# Substitutions in a minibinder against an ArsR/SmtB family transcription factor

The target was an ArsR/SmtB family transcription factor from the Terrabacteria group.

Target sequence: MEIASEIFRMLSDPTRIRIILALRMGELSVNHIADIVDKSPAAVSQHLAKMRLGKLVEARRHGTTMFYTLADEHATHLVTEAVFQAEHALDDAPRHHAIEHAAE

Starting binder sequence: SSLSSLLSSKKLFKTLGRVFRRFLKEQGVDADRFFEAFEKYALEGDADAKEEIEEVKEEIKKANPEKAELLDEVFDAFMNIFDVLAEMRNAQ

Predicted complex (target, then binder):
Amino acid sequence: MEIASEIFRMLSDPTRIRIILALRMGELSVNHIADIVDKSPAAVSQHLAKMRLGKLVEARRHGTTMFYTLADEHATHLVTEAVFQAEHALDDAPRHHAIEHAAE
Amino acid sequence: SSLSSLLSSKKLFKTLGRVFRRFLKEQGVDADRFFEAFEKYALEGDADAKEEIEEVKEEIKKANPEKAELLDEVFDAFMNIFDVLAEMRNAQ
């Protein structure tokens, strides 16, 4: 219960949501994330530190540079699923999405 | 155009809402009224629904007092994720 509350608290910040979206495609350094989300590296580093403690991201060191990836957590799957569906809804192509066992 | 944008926002709301509703049901919380009020506010432009969202959040928290902090975080996360994704979609 308390771990779930902490994870959702991390998702209540718009910058951290944008960091998750940047990381959905792979591993990135702090500077690369900062460029993508249009924030200073210092601000991004502070967000990543909190997200690492909240288990939303994992860090890997290579030389003097830290690299980050998304953790395999329920919250990251929420965001990536929603992005995929939004991209489909914006693309008015004739392609159909299968609605697995859900009505609709 | 604006019809296509509205349909896209409704699909986003349904998809994100379905996942959040399922999580809350697993916690024993019936939050349908929150999602109904948010839909009115975010998709239908009903200004009165903004106040309804806060009233419904408080009612659900009173019905589940041991989960009040979790519920605040989950509702805030849903609204923020929806806003970010809706904004990204409009910027494309």

All structures and effects on binding described here were predicted by computer, and none was measured.

## Candidate 1

The starting binder, serving as the baseline, received Gln27Phe in helix 1 and Ile81Met in helix 4. Gln27 had grazed target Met1, while Ile81 had packed against target Leu11 and Ile17. The pair was predicted to diminish binding. No reliable binding mode emerged, so neither substitution could be singled out.

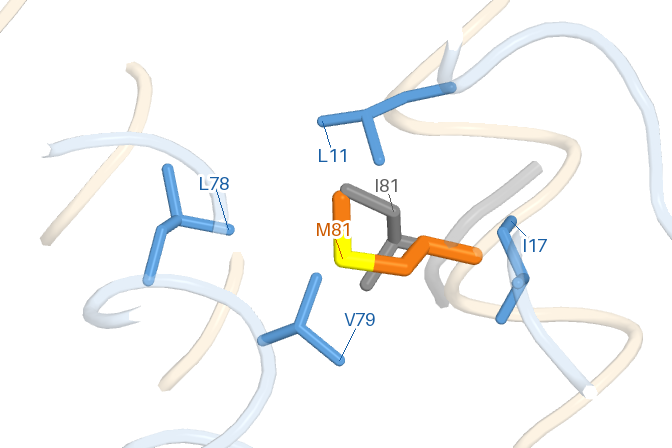
Ile81Met near target Leu11, Ile17, Leu78 and Val79, with the old side chain gray, the new one orange and target residues blue. The close-ups each come from a single predicted structure, whose polar contacts are dashed; the text counts only contacts that most of the models share.

## Candidate 2

Leu24His, Glu66Val and Asn80Thr came together. Only Asn80, in helix 4, had steadily engaged the target, resting on Ser12 and hydrogen-bonding to its backbone. The combination was predicted to be damaging. The binder's placement was uncertain, leaving the cause unresolved.

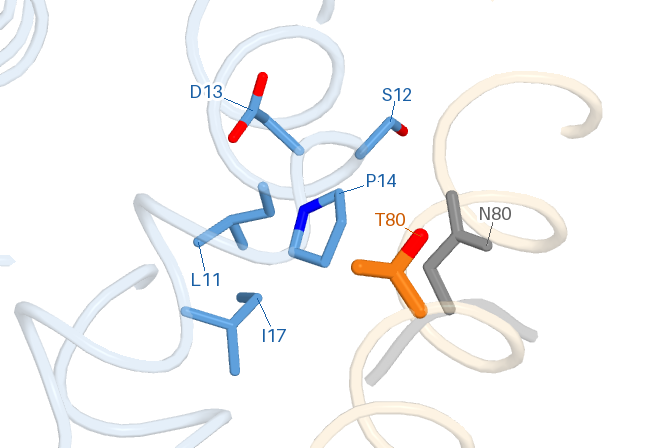
Asn80Thr beside target Ser12, Asp13 and Pro14.

## Candidate 3

Phe23Glu, Glu73Gly and Ala77Gly replaced residues that surrounded target Phe8 and also reached target Ala4, Arg9 and Leu11, respectively. Predicted binding diminished sharply, and no dependable pose remained. Stripping nonpolar surface from around the aromatic ring probably hurt, and the glycines may have loosened helix 4.

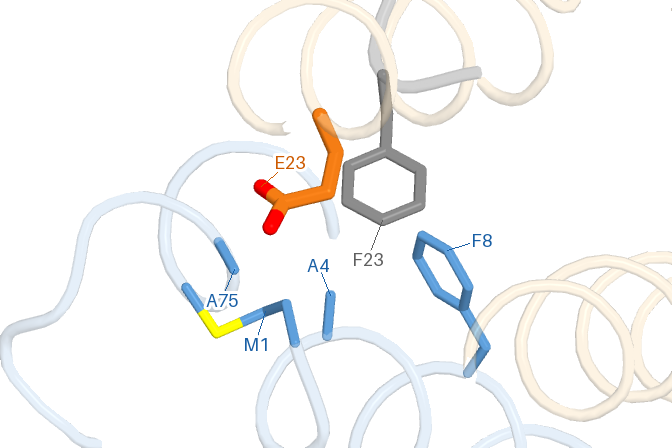
Phe23Glu with target Met1, Ala4, Phe8 and Ala75.

## Candidate 4

Phe20Met was paired with Glu73Gln. From helix 1, Phe20 had bridged target Phe8 and Leu78, while Glu73 had lain against target Phe8 and Arg9. These substitutions were predicted to be damaging. A flexible methionine may have replaced the flat ring poorly, though the complex was too uncertain to show it.

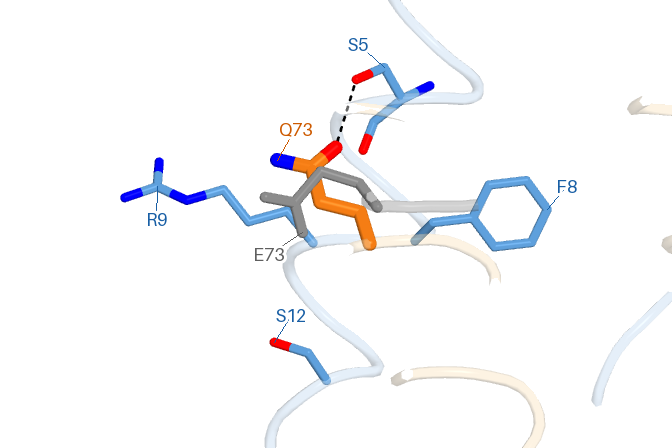
Glu73Gln among target Ser5, Phe8, Arg9 and Ser12.

## Candidate 5

Lys14Arg and Arg18Asn in helix 1 accompanied Leu85Glu in helix 4. Lys14 had lacked a steady partner, Arg18 had brushed target Ala103, and Leu85 had sat against target Leu21 and Val83. The set was predicted to be severely damaging and could not be placed reliably. Putting a carboxylate on a hydrophobic patch was the likeliest cost.

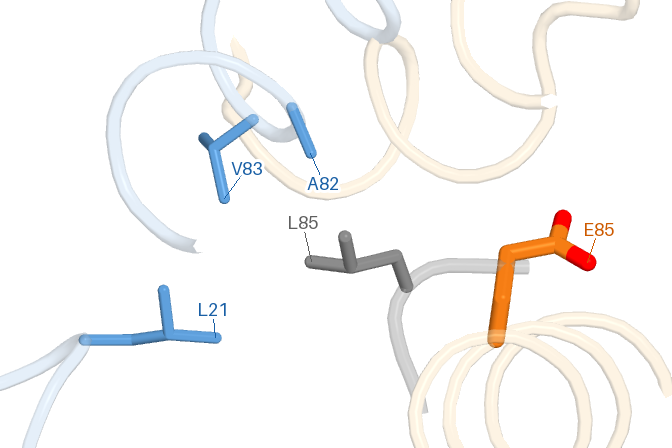
Leu85Glu, laid onto the earlier design's pose, near target Leu21, Ala82 and Val83.

## Candidate 6

Ile81Val and Met88Glu altered helix 4, where Ile81 had touched target Leu11 and Ile17, and Met88 target Leu21. The pair was predicted to be tolerated, without displacing the baseline. Val81 kept both partners and added target Val83, Glu88 formed a salt bridge with target Arg18, and binder Leu85 reached target Glu87. These gains may have offset the lost methionine packing.

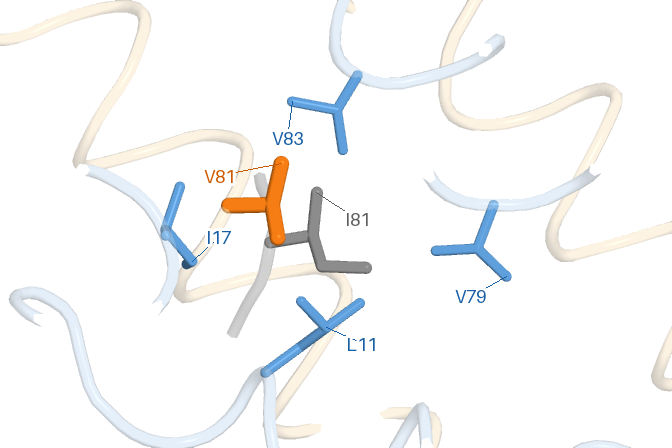
Ile81Val with target Leu11, Ile17, Val79 and Val83.

## Candidate 7

In helix 1, Leu12Val changed a residue without a lasting target contact, and Arg18His one that had skimmed target Ala103. Predicted binding was essentially unchanged, and the baseline stayed. Val12 met target Ala86 and Leu90 while binder Leu85 left target Leu21, perhaps an even trade of nonpolar contacts.

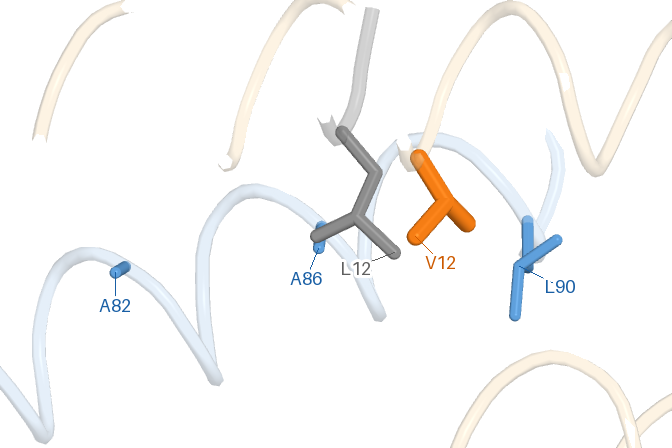
Leu12Val near target Ala82, Ala86 and Leu90.

## Candidate 8

Ala77Pro and Ile81Ala fell on successive turns of helix 4. Ala77 had nestled against target Phe8 and Leu11, and Ile81 against target Leu11 and Ile17. Together they were predicted to diminish binding greatly, and no convincing complex formed. Proline probably disrupted the helical backbone, while alanine would have left hydrophobic space unfilled.

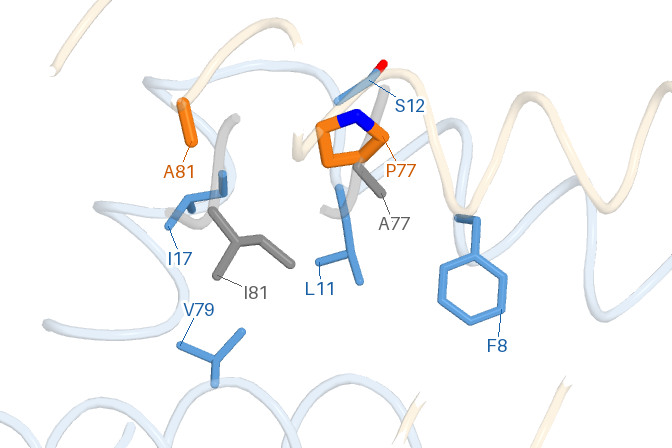
Ala77Pro and Ile81Ala, superimposed on the earlier design's pose, with target Phe8, Leu11 and Ile17.

## Candidate 9

Phe23Asn and Leu70Ile both faced the target's N-terminal helix, where Phe23 had covered Ala4 and Phe8, and Leu70 had covered Ala4 and Ser5. The predicted effect was damaging, with the pose poorly defined. As with glutamate earlier, a polar residue at binder position 23 may have suited this surface badly, although neither was tested alone.

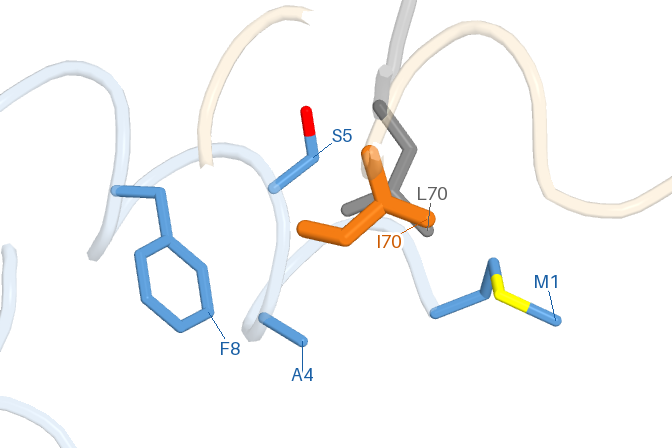
Leu70Ile beside target Met1, Ala4, Ser5 and Phe8.

## Candidate 10

Ala77Val and Asn80His enlarged neighbouring helix 4 residues, the first having contacted target Phe8 and Leu11, the second target Ser12. This was predicted to be strongly damaging, and gave no trustworthy pose. Branched valine may have crowded a site that fitted alanine, though histidine could also have contributed.

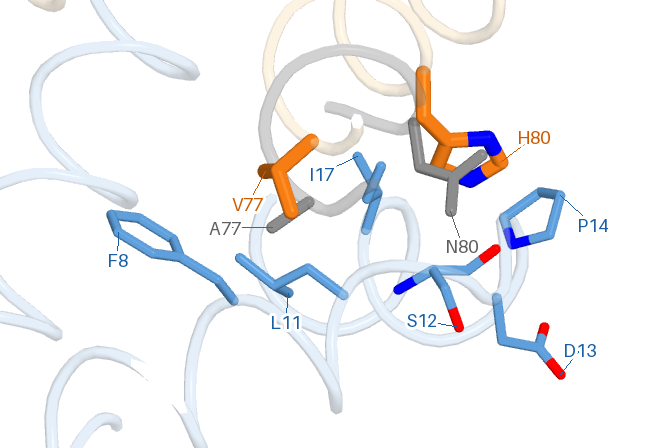
Asn80His and Ala77Val with target Phe8, Leu11, Ser12 and Pro14.

## Candidate 11

Thr15Val in helix 1 joined Glu73Asn and Val74Leu in helix 4. Thr15 had touched target Gln85, Glu73 target Phe8 and Arg9, and Val74 target Phe8. The trio was predicted to boost binding and became the baseline.

Val15 extended its packing to target Ala86. Asn73 kept the old contacts and added hydrogen bonds to target Ser5, including its backbone, while Leu74 stayed on target Phe8. Elsewhere, binder Phe23 gained target Leu78, binder Leu85 exchanged target Leu21 for Glu87, and binder Asn80 lost its hydrogen bond to target Ser12. The short amide's bonding and the extra nonpolar surface plausibly helped, but their shares could not be separated.

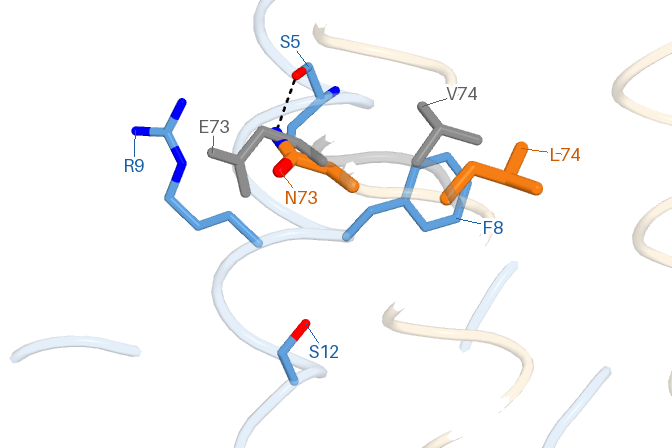
Glu73Asn and Val74Leu with target Ser5, Phe8, Arg9 and Ser12.

## Candidate 12

Next came Leu12Met, Val19Arg and Leu74Glu. In the new baseline, Leu12 had rested on target Ala86 and Leu90, Val19 on target Ala82, and Leu74 on target Phe8. Predicted binding diminished steeply, with no settled arrangement of the chains. Introducing charges at two nonpolar contacts was the probable reason, since charged groups shed water reluctantly.

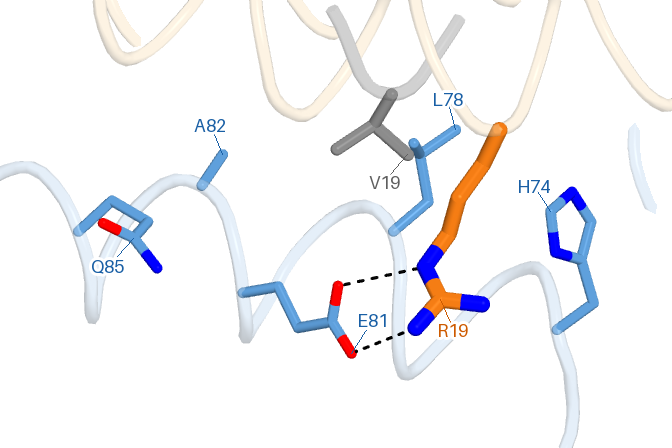
Val19Arg near target Leu78, Glu81, Ala82 and Gln85.

## Candidate 13

Asn73Thr and Glu87Lys both lay in helix 4. Asn73 had hydrogen-bonded to target Ser5 and leaned on target Phe8 and Arg9, whereas binder Glu87 had no consistent partner. The pair was predicted to be highly damaging, and its pose was unreliable. Threonine may have been unable to reproduce the amide's bonds, and the charge reversal could have added a penalty.

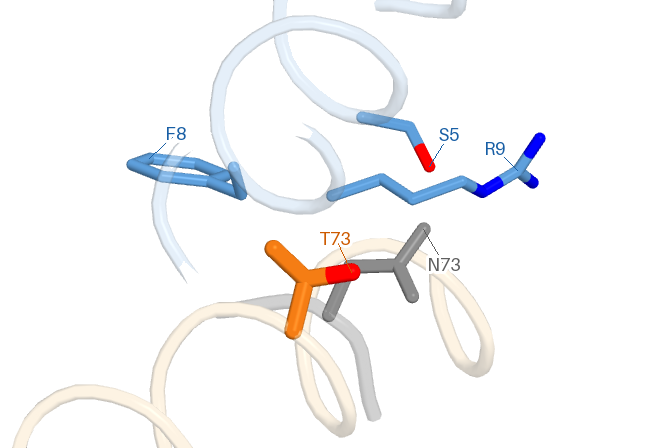
Asn73Thr, laid onto the earlier design's pose, beside target Ser5, Phe8 and Arg9.

## Candidate 14

Ser8Ile in helix 1 was combined with Asn80Thr. Ser8 had only grazed target Leu90 and Ala93, while Asn80 had touched target Ser12 and Pro14 and hydrogen-bonded to the backbone of target Leu11. The pair was predicted to be advantageous and was carried forward.

Ile8 packed against target Leu90, and Thr80 lay along target Ser12, Asp13 and Pro14. Binder Lys11 and Ala77 gained target Leu90 and Leu11, respectively, while binder Leu16, Ile81 and Leu85 lost target Ala86, Val83 and Glu87. The new packing may have outweighed these losses and the missing hydrogen bond. Asn80Thr had also appeared in candidate 2, so that setback likely reflected its companions or the different baseline.

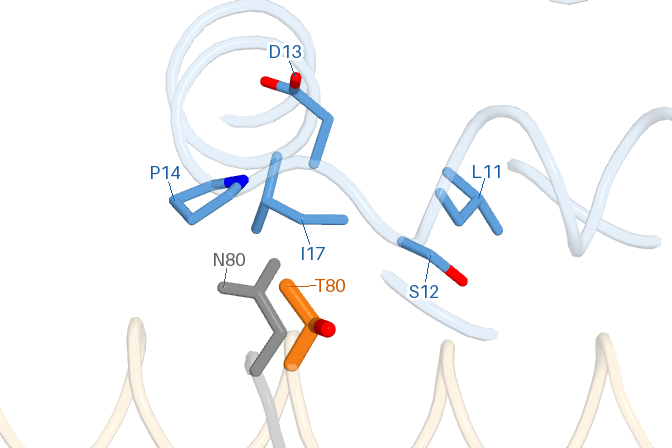
Asn80Thr with target Leu11, Ser12, Asp13, Pro14 and Ile17.

## Candidate 15

Gln27Lys changed a residue at the fringe of target Met1, and Leu74Val reverted one resting on target Phe8. They were predicted to be tolerated but were not retained. Lys27 made a salt bridge with target Glu2, and Val74 still touched target Phe8, although binder Leu70 no longer did. Either aliphatic residue seemed workable at position 74, unless the salt bridge masked a loss.

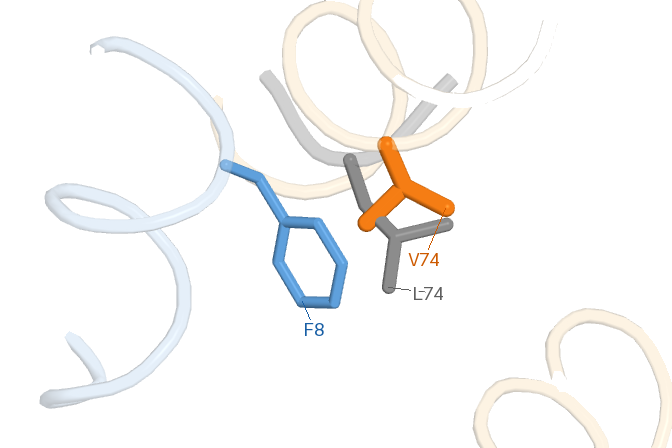
Leu74Val beside target Phe8.

## Candidate 16

Val19Phe in helix 1 came with Arg89Leu near the end of helix 4. Val19 had contacted target Leu78 and Ala82, and Arg89 target Leu90. This candidate was predicted to boost binding greatly and became the baseline.

The binder shifted, leaving Phe19 on target Leu78 and Leu89 against target Glu87. Binder Ser4 reached target Leu90, and binder Lys11 moved from that leucine to target Gln85 and Ala86. Binder Val15 lost target Ala86, and binder Phe23 lost target Leu78. A larger ring and an uncharged helix end may have seated the binder more snugly, but neither substitution was isolated, and the contacts alone did not explain so large a gain.

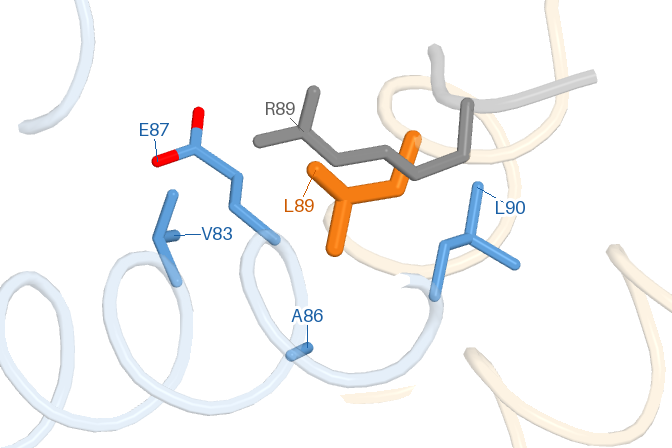
Arg89Leu with target Val83, Ala86, Glu87 and Leu90.

## Candidate 17

In helix 4, Asp76Asn replaced a residue that had scarcely reached target Ser12, and Ala86Val one with no regular target contact. The predicted effect was neutral, so the baseline stood. Asn76 remained marginal and Val86 found no partner, suggesting that both were peripheral.

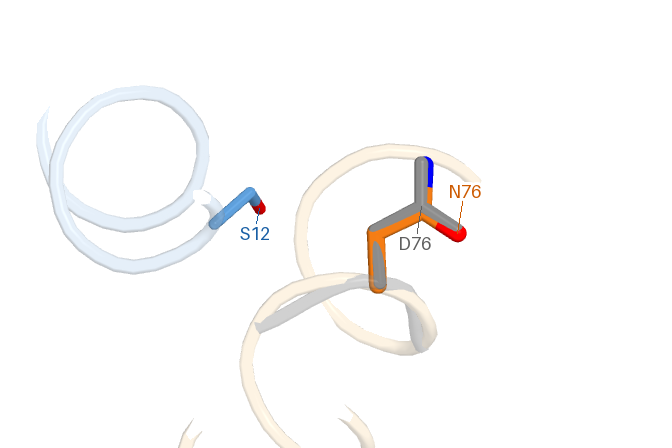
Asp76Asn near target Ser12.

## Candidate 18

Gly17Val in helix 1 and Asp48Glu in helix 3 changed residues without stable target contacts. Both together were predicted to be tolerated, and neither was kept. The new side chains did not engage the target either. Binder Leu12 and Ile81 lost target Ala86 and Val79, respectively, apparently at little cost.

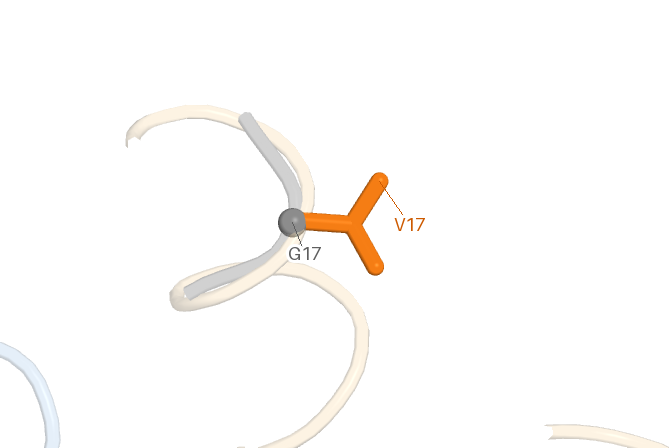
Gly17Val, with no target residue close enough to be drawn.

## Candidate 19

Ser4Glu and Lys14Arg altered helix 1, where Ser4 had touched target Leu90 and Lys14 had no persistent partner. Predicted binding stayed about level, and the baseline was retained. Glu4 kept the leucine contact and Arg14 gained none, consistent with a largely unchanged interface.

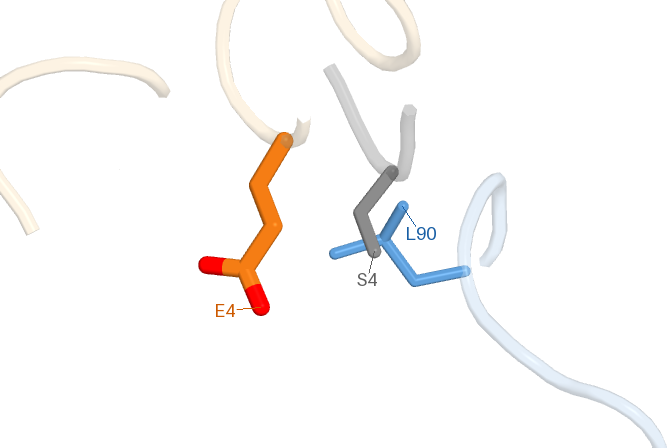
Ser4Glu beside target Leu90.

## The resulting design and what the target favored

Candidate 16 was the best overall, with predicted binding far better than at the start. It carried Ser8Ile, Thr15Val, Val19Phe, Glu73Asn, Val74Leu, Asn80Thr and Arg89Leu, and its interface was modelled with confidence.

Final binder sequence: SSLSSLLISKKLFKVLGRFFRRFLKEQGVDADRFFEAFEKYALEGDADAKEEIEEVKEEIKKANPEKAELLDNLFDAFMTIFDVLAEMLNAQ

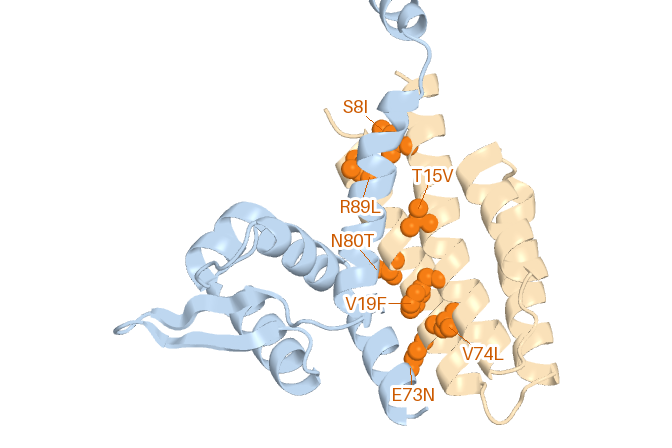
The whole final complex, with the target pale blue, the binder pale orange and side chains that differ from the start as orange spheres.

The predictions favored a mostly nonpolar face built from binder helices 1 and 4. Around target Phe8, that meant aromatic Phe20 and Phe23, aliphatic residues at 70 and 74, and a small alanine at 77, with Asn73 supplying hydrogen bonds to target Ser5. Along helix 1, hydrophobic residues at 8, 12, 15, 16 and 19 suited the target helix bearing Leu78, Ala82 and Ala86.

Farther along helix 4, the favored design placed Thr80 by target Ser12 to Pro14, and nonpolar side chains at 81, 84, 85 and 88 over target Leu11, Ile17, Leu21 and Val83, followed by leucine at 89. Charge was accommodated at the rim, where binder Glu87 paired with target Arg18.

The predictions disfavored combinations that put charge at binder positions 19, 74 or 85, polar residues at 23, threonine at 73, extra bulk at 77, or glycine or proline within helix 4. Because every candidate combined substitutions, each of these preferences remained an inference.